# Minibinder variants against endoribonuclease YbeY

The target was endoribonuclease YbeY: MKHAIYFQNRQKVVSITPAIRALVRRAVAETLREEAFPHPAEISVSFVDSEEIHALNLSYRGKDKPTDVLSFPMAREEEAGDIDPGNGAVLLGDIVICAEKAISQAQEYGHSPEREFAFLAVHSTLHLLGYDHESAAEDEVYMNQTQEKILTKIGATRT

Starting binder: SDARVEALLRQFRRVVAQGPDPDKMVERLAGMTAILRALERIDSPEAAAGRREVRAALRRLREERREQRRRDERR

In silico complex, binder last:
């Protein structure tokens, strides 16, 4: 099944390499496969700076601070059916990644930038699919286990 | 319930009435998505109609971004 995964780089502080984009693409696709999403999906991934994600976090979540990633879901399971006539895909939504935060978190945790971008992509894709670790304890455990499984499968090393 | 839906749709229409601004597309997406999520918590025919209206607007914004990306890729 071929998913439509689009990238937009809106910041210049961090180099968004082809390796980062390739691993993020694999992370999104493998998450959809692991969750058995039944349709081709369209997802847009934007890389932004700290200032832009701060403004988005305030507008979307009411939180006046930067964050590492935001998800903007479009389709939900009970409302799936919006088909993009151009590519036949279900419009799943948008992922917005703070490039600076991904780098600082990779350094803090002692693993590669590529691995951190992939983690954020897996995490945010699960949110687009309706998982919410803040409101359901079962979702938190499932998300953590599933994230590690997917990252291992796509070759994103933890260390 | 009707009053809350009406307030959310007024907010949504103010966002739409600002007109096109490519530099603010992601900000408008975020604002409209927040309104959609608020409408999802209301179980009424008015909220359901409002969700459809907001989704149509979100789809149009994403289509414009998709067209811009295709233009950029040809360069």
């Amino acid at each position: 099944m071929k998913h439509a995964i689009y990238f937009q780089n809106r910041q210049k502080v961090v180099s968004i390499t082809p390796a980062i984009r390739a691993l993020v693409r694999r992370a999104v696709a493998e998450t959809l496969r692991e969750e058995a999403f039944p349709h081709p999906a369209e997802i847009s991934v934007s890389f932004v700076d700290s200032e832009e994600i701060h403004a988005l976090n305030l507008s979307y979540r009411g939180k006046d601070k930067p964050t590492d990633v935001l998800s903007f879901p479009m389709a939900r399971e009970e409302e799936a059916g919006d088909i993009d006539p151009g590519n036949g895909a279900v419009l799943l939504g948008d992922i917005v990644i703070c490039a600076e935060k991904a780098i600082s978190q990779a350094q803090e945790y002692g693993h590669s930038p590529e691995r951190e971008f992939a983690f954020l992509a897996v995490h945010s894709t699960l949110h687009l699919l309706g998982y919410d670790h803040e409101s359901a304890a079962e979702d938190e455990v499932y998300m953590n286990q599933t994230q590690e499984k997917i990252l291992t499968k796509i070759g994103a090393t933890r260390t | 319930s009707d009053a809350r839906v009406e307030a959310l749709l007024r907010q949504f229409r103010r966002v739409v009435a600002q007109g096109p601004d490519p530099d603010k597309m992601v900000e408008r997406l975020a604002g409209m998505t927040a309104i959609l999520r608020a409408l999802e918590r209301i179980d009424s025919p008015e909220a359901a109609a409002g969700r459809r209206e907001v989704r149509a607007a979100l789809r149009r914004l994403r289509e414009e971004r998709r067209e811009q990306r295709r233009r950029d890729e040809r360069r």

All structures and binding effects described here were computed, and none was tested by experiment.

1. The first round put phenylalanine in place of Arg55 and serine in place of Arg65, both in binder helix 3. The starting binder could not be placed reliably on the target, so neither arginine had known contacts. Given these replacements, binding was expected to be weaker than for the parent sequence, meaning the best design so far. The variant's placement was also uncertain, leaving the decline unexplained.

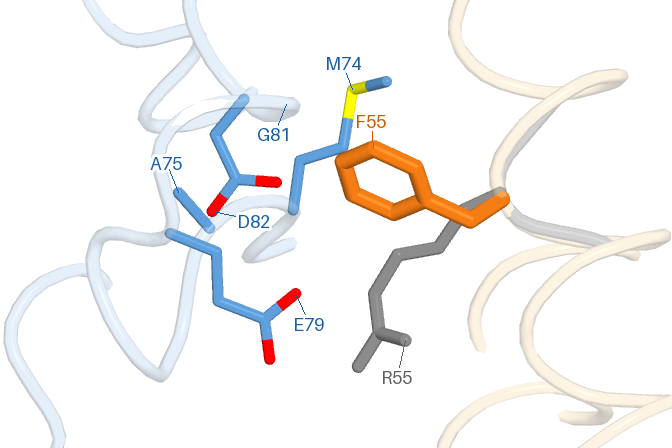
Phenylalanine (orange) in place of binder Arg55 (gray), with target residues including Met74, Ala75 and Glu79 in blue. In every panel, a dashed line is a polar contact in that particular model; the description keeps to bonds found in a majority of the models.

2. Methionine went in place of Ala34 in binder helix 2, and tyrosine in place of Glu63 in helix 3, where the original contacts were unknown. Computationally, this binder compared unfavorably with the parent sequence. Both replacements added bulk, but no dependable model showed whether that mattered.

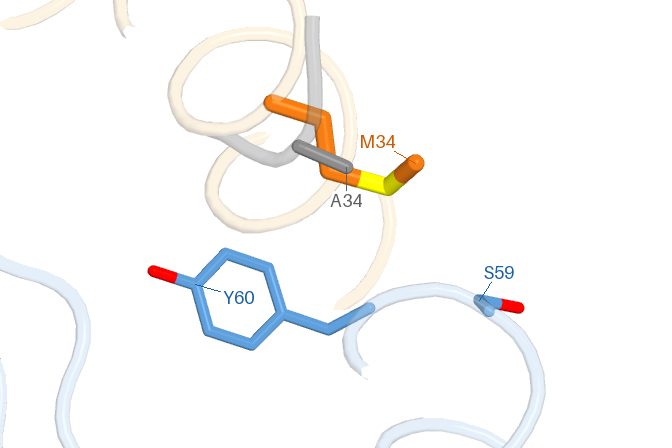
Methionine in place of binder Ala34, with target Ser59 and Tyr60.

3. Leucines were tried in place of Arg55 and Arg59, two residues of binder helix 3 without assigned partners. Predicted binding placed the variant level with the parent sequence, which was retained. Leu55 grazed target Met74, while Leu59 rested against target Met74 and Asp82. Leucine suits a nonpolar neighbor such as methionine, but these contacts brought no evident net gain.

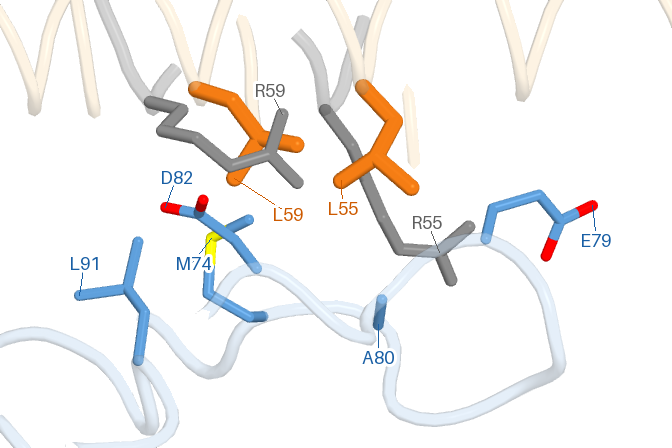
Leucines in place of binder Arg55 and Arg59, with target Met74, Glu79 and Asp82.

4. This round put serine in place of Thr33 in binder helix 2 and glutamine in place of Arg65 in helix 3. What the old residues touched was unresolved. With these replacements, the model expected diminished binding. The binder lost a methyl group and a positive charge, but without a credible complex neither loss could be blamed.

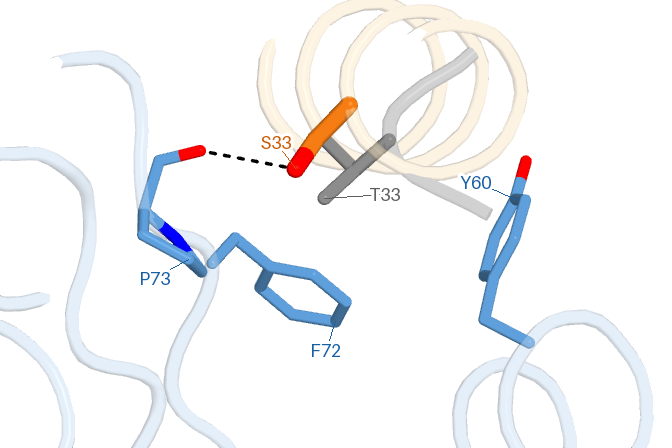
Serine in place of binder Thr33, with target Tyr60, Phe72 and Pro73.

5. Tryptophan went in place of Asp23, a binder loop residue with undetermined contacts. In the calculations, this binder bound less favorably than the parent sequence. Its position on the target stayed unclear. Aspartate often stabilizes turns and helix ends, so a bulky aromatic ring may have suited the loop less well.

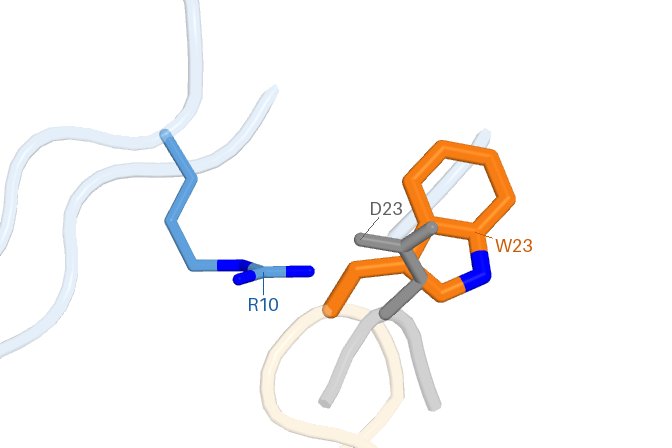
Tryptophan in place of binder Asp23, with target Arg10.

6. The binder received glutamine in place of Arg37 in helix 2 and tryptophan in place of Arg62 in helix 3. Neither arginine had an identifiable partner. The prediction put this pair level with the parent sequence, and it was not carried forward. No settled binding geometry emerged to explain the tolerance.

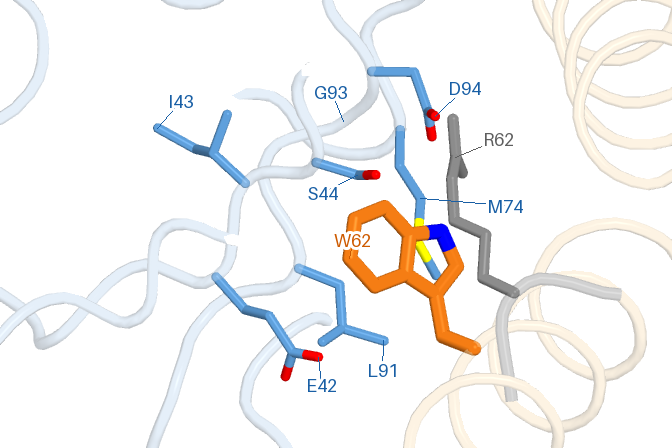
Tryptophan in place of binder Arg62, with target Met74, Leu91, Gly93 and Asp94.

7. Asparagine in place of Arg55 and lysine in place of Arg65 altered binder helix 3, whose contacts remained undefined. Given these replacements, binding was expected to be essentially unaltered, and the parent sequence stayed. The variant could not be positioned with confidence. Lysine preserved the charge that serine and glutamine had removed at position 65, which may have mattered, although each came with a second replacement.

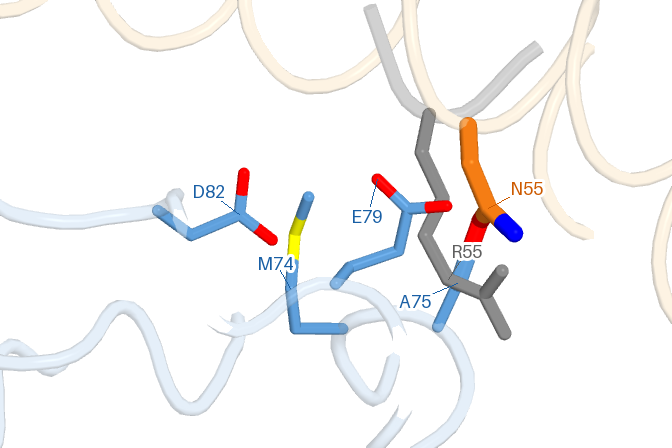
Asparagine in place of binder Arg55, with target Met74, Ala75, Glu79 and Asp82.

8. Tyrosine went in place of Arg59 and asparagine in place of Arg65, again in binder helix 3 with no established contacts. Computationally, the binder carrying them bound less well than the parent sequence. No trustworthy interface was obtained, and this round alone could not separate the two effects.

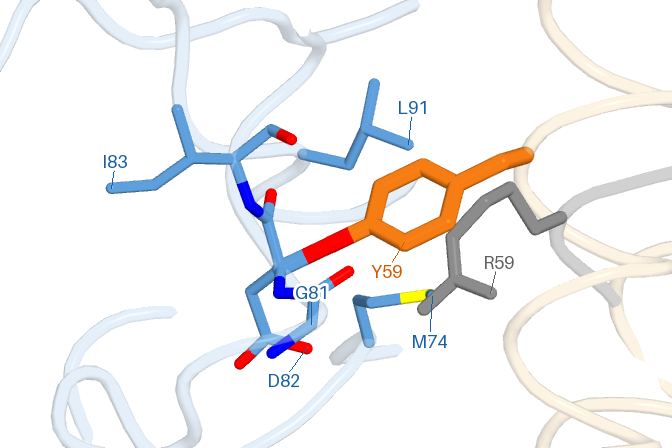
Tyrosine in place of binder Arg59, with target Met74, Gly81 and Asp82.

9. This round put leucine in place of Ala30 in binder helix 2 and tyrosine in place of Arg69 in helix 3. The old residues' target neighbors were unknown. Modeled binding placed the variant below the parent sequence. Crowding at position 30 or lost charge at 69 could have contributed, but the complex was too uncertain to tell.

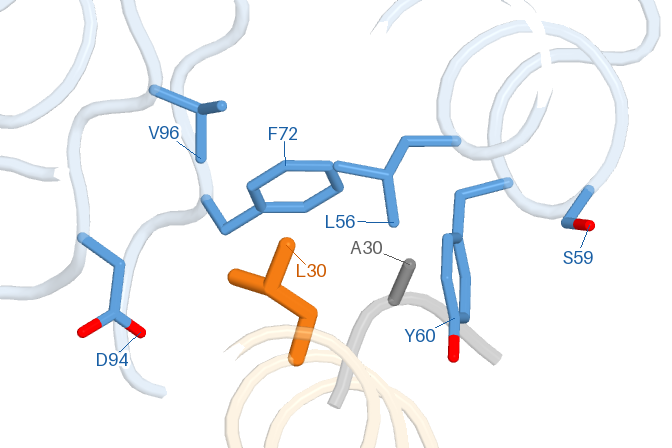
Leucine in place of binder Ala30, with target Leu56, Tyr60 and Phe72.

10. Tyrosine was tried alone in place of Arg59, whose contacts from binder helix 3 were unresolved. Given this replacement, the model expected little change in binding, and the parent sequence was kept. Placement remained doubtful. Comparison with round 8 nevertheless pointed to asparagine at position 65 as the liability there, perhaps through loss of positive charge.

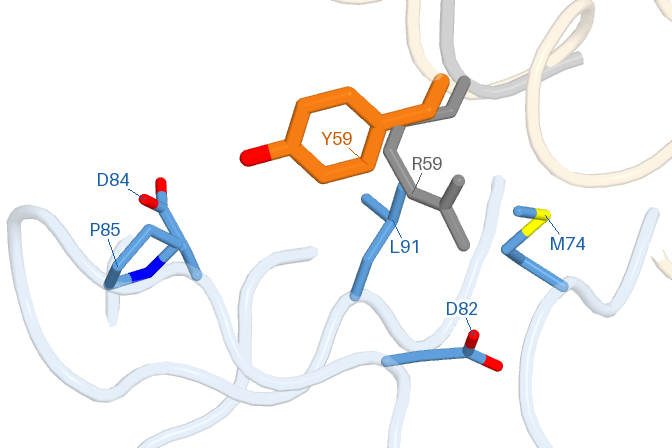
Tyrosine in place of binder Arg59, with target Met74, Asp82, Asp84 and Leu91.

11. Alanine went in place of Arg37 in binder helix 2, and isoleucine in place of Leu58 in helix 3. Neither original had known partners. In the computation, this binder compared unfavorably with the parent sequence. No reliable contacts explained why. Isoleucine favors helices less than leucine does, but shortening Arg37 could equally have been responsible.

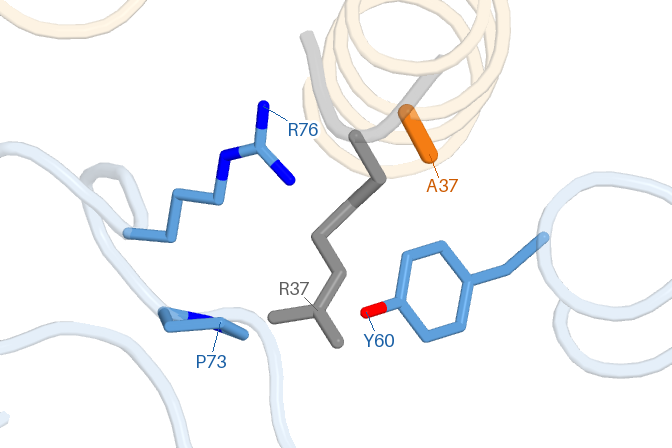
Alanine in place of binder Arg37, with target Tyr60, Pro73 and Arg76.

12. Aspartate in place of Glu40 shortened an acidic side chain of binder helix 2 whose contacts were undetermined. Predicted binding was level with the parent sequence, which remained in use. Asp40 made no persistent contact with the target, consistent with a conservative replacement having little effect.

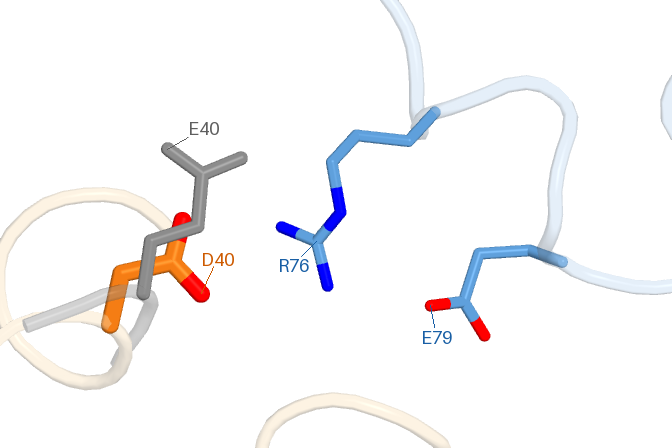
Aspartate in place of binder Glu40, with target Arg76 and Glu79.

13. Binder helix 2 received proline in place of Val26 and glycine in place of Ala30, neither of which had defined contacts. Given this pair, the model expected weaker binding than for the parent sequence. The variant had no dependable placement. Both new residues tend to destabilize helices, a plausible but unconfirmed cause.

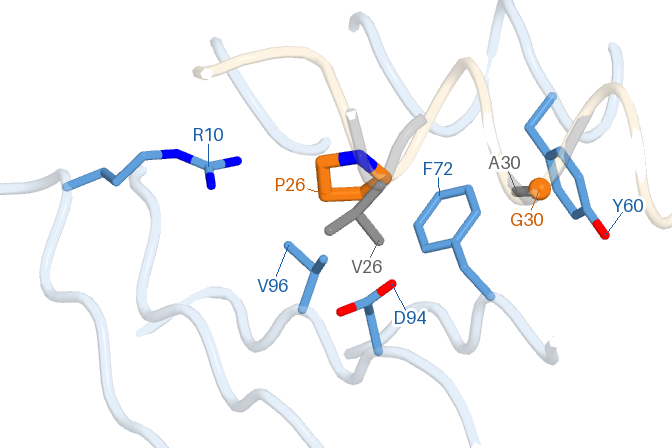
Proline in place of binder Val26 and glycine in place of Ala30, with the old binder overlaid on the new pose and target Arg10, Tyr60 and Phe72 shown.

14. Lysine went in place of Ala34 in binder helix 2, and glutamate in place of Arg51 in helix 3. Their earlier contacts were unknown. Computationally, this binder bound comparably to the parent sequence, and it was not adopted. Lys34 hydrogen-bonded to the backbone of target Ser59 and lay against target Tyr60, while Glu51 had no lasting target contact. The cost of restraining a flexible lysine may have offset its interactions.

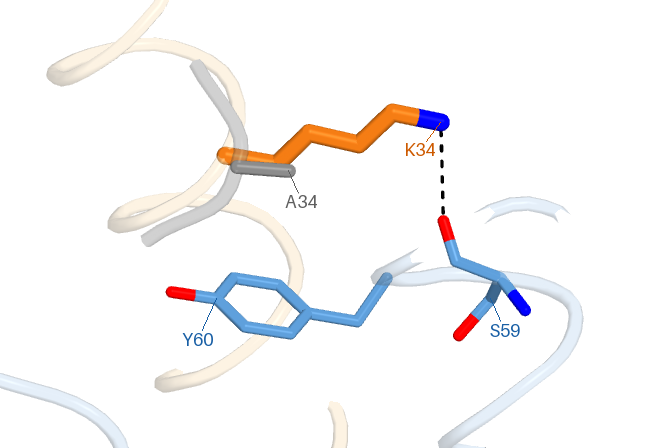
Lysine in place of binder Ala34, with target Ser59 and Tyr60.

15. This round put leucine in place of Val26 in binder helix 2 and proline in place of Arg51 in helix 3. Neither old residue had assigned partners. Predicted binding placed the variant far above the parent sequence, and it became the new parent. Leu26 nestled against target Ser46, Leu56 and Val96, whereas Pro51 made no steady contact with the target. Leucine's longer reach probably helped it fill this largely nonpolar patch, although proline could also have contributed by reshaping helix 3.

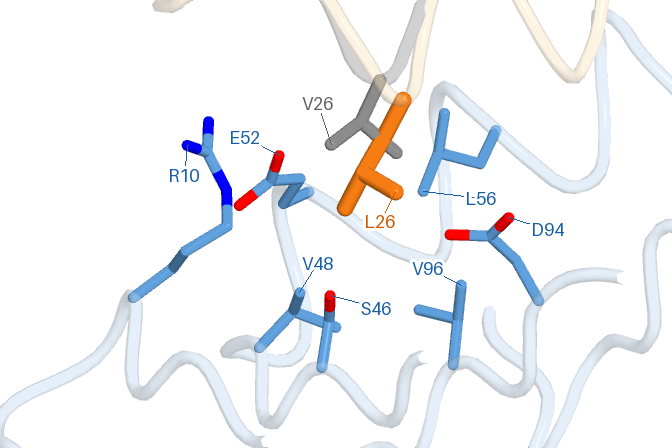
Leucine in place of binder Val26, with target Ser46, Leu56 and Val96.

16. Glutamate went in place of Gly31 in binder helix 2, which had only brushed target Ser59. Given this replacement, the model expected improved binding over the parent sequence, and it was carried forward. Glu31 touched Ser59 just as lightly, and a hydrogen bond from binder Arg37 to target Tyr60 disappeared, so the contacts did not explain the gain. Glutamate may have steadied the helix relative to flexible glycine.

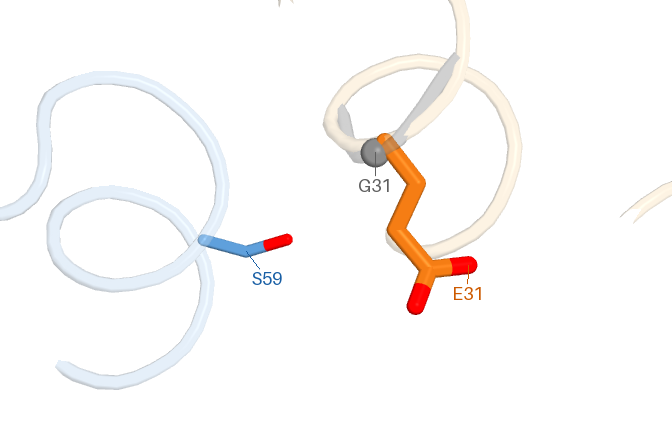
Glutamate in place of binder Gly31, with target Ser59.

17. Methionine went in place of Glu27 in binder helix 2, and arginine in place of Pro51 in helix 3. Glu27 had grazed target Leu56, and Pro51 had no stable target partner. Computationally, this binder bound more favorably than the parent sequence, and both replacements were kept. Met27 lay across target Ala55, Leu56 and Ser59, while Arg51 formed no persistent target contact. A flexible nonpolar chain probably suited that target helix better than a carboxylate, but removing proline from a helix may also have helped.

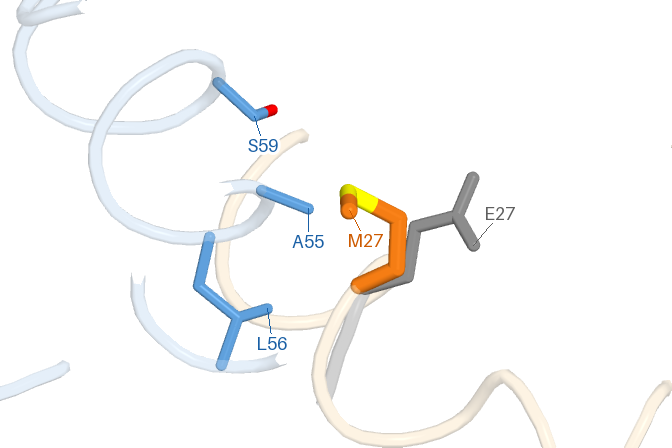
Methionine in place of binder Glu27, with target Ala55, Leu56 and Ser59.

The round 17 design ranked best overall, with a confidently modeled interface and predicted binding far better than the start. Because position 51 had returned to arginine, it differed from the start only by Leu26, Met27 and Glu31.

Final binder: SDARVEALLRQFRRVVAQGPDPDKMLMRLAEMTAILRALERIDSPEAAAGRREVRAALRRLREERREQRRRDERR

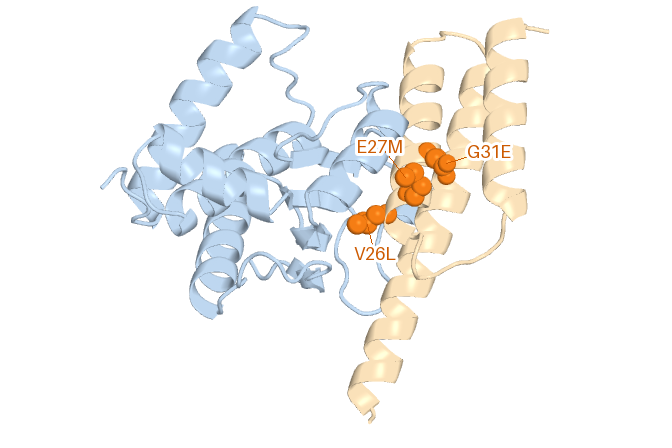
The whole final complex, with the target pale blue, the binder pale orange and side chains that differ from the start as orange spheres.

The predictions favored a largely nonpolar face on binder helix 2, with leucine at 26 and methionine at 27. Leu26 contacted target Arg10, Ser46, Leu56 and Val96, and Met27 covered target Ala55, Leu56 and Ser59. Binder Leu29, Ala30 and Thr33 gathered around target Phe72, with Thr33 and Ala34 meeting target Tyr60. Binder Leu36 and, from helix 3, Leu58 extended the packing to target Ala75 and Met74, respectively. The backbone of binder Asp23 hydrogen-bonded to target Arg10.

On helix 3, the favored design presented long, positively charged side chains to the target's acidic residues. Modeled salt bridges joined binder Arg55 to target Glu79, Arg59 to target Asp82, Arg62 and Arg65 to target Asp94, and Arg66 to target Glu42 and Asp84. Binder Arg65 and Arg69 also hydrogen-bonded to target Ser44. The case for charge was strongest at 65, where every variant with a neutral residue ranked lower. Positions 55, 59 and 62 tolerated some neutral replacements, though these were tried only in the uncertainly placed starting binder.

The predictions disfavored tryptophan at binder position 23. Variants that altered Ala30, Thr33 or Leu58 also ranked lower, always alongside another replacement. Overall, they favored nonpolar side chains with enough reach at 26 and 27, glutamate over glycine at 31, and a retained positive charge at 65.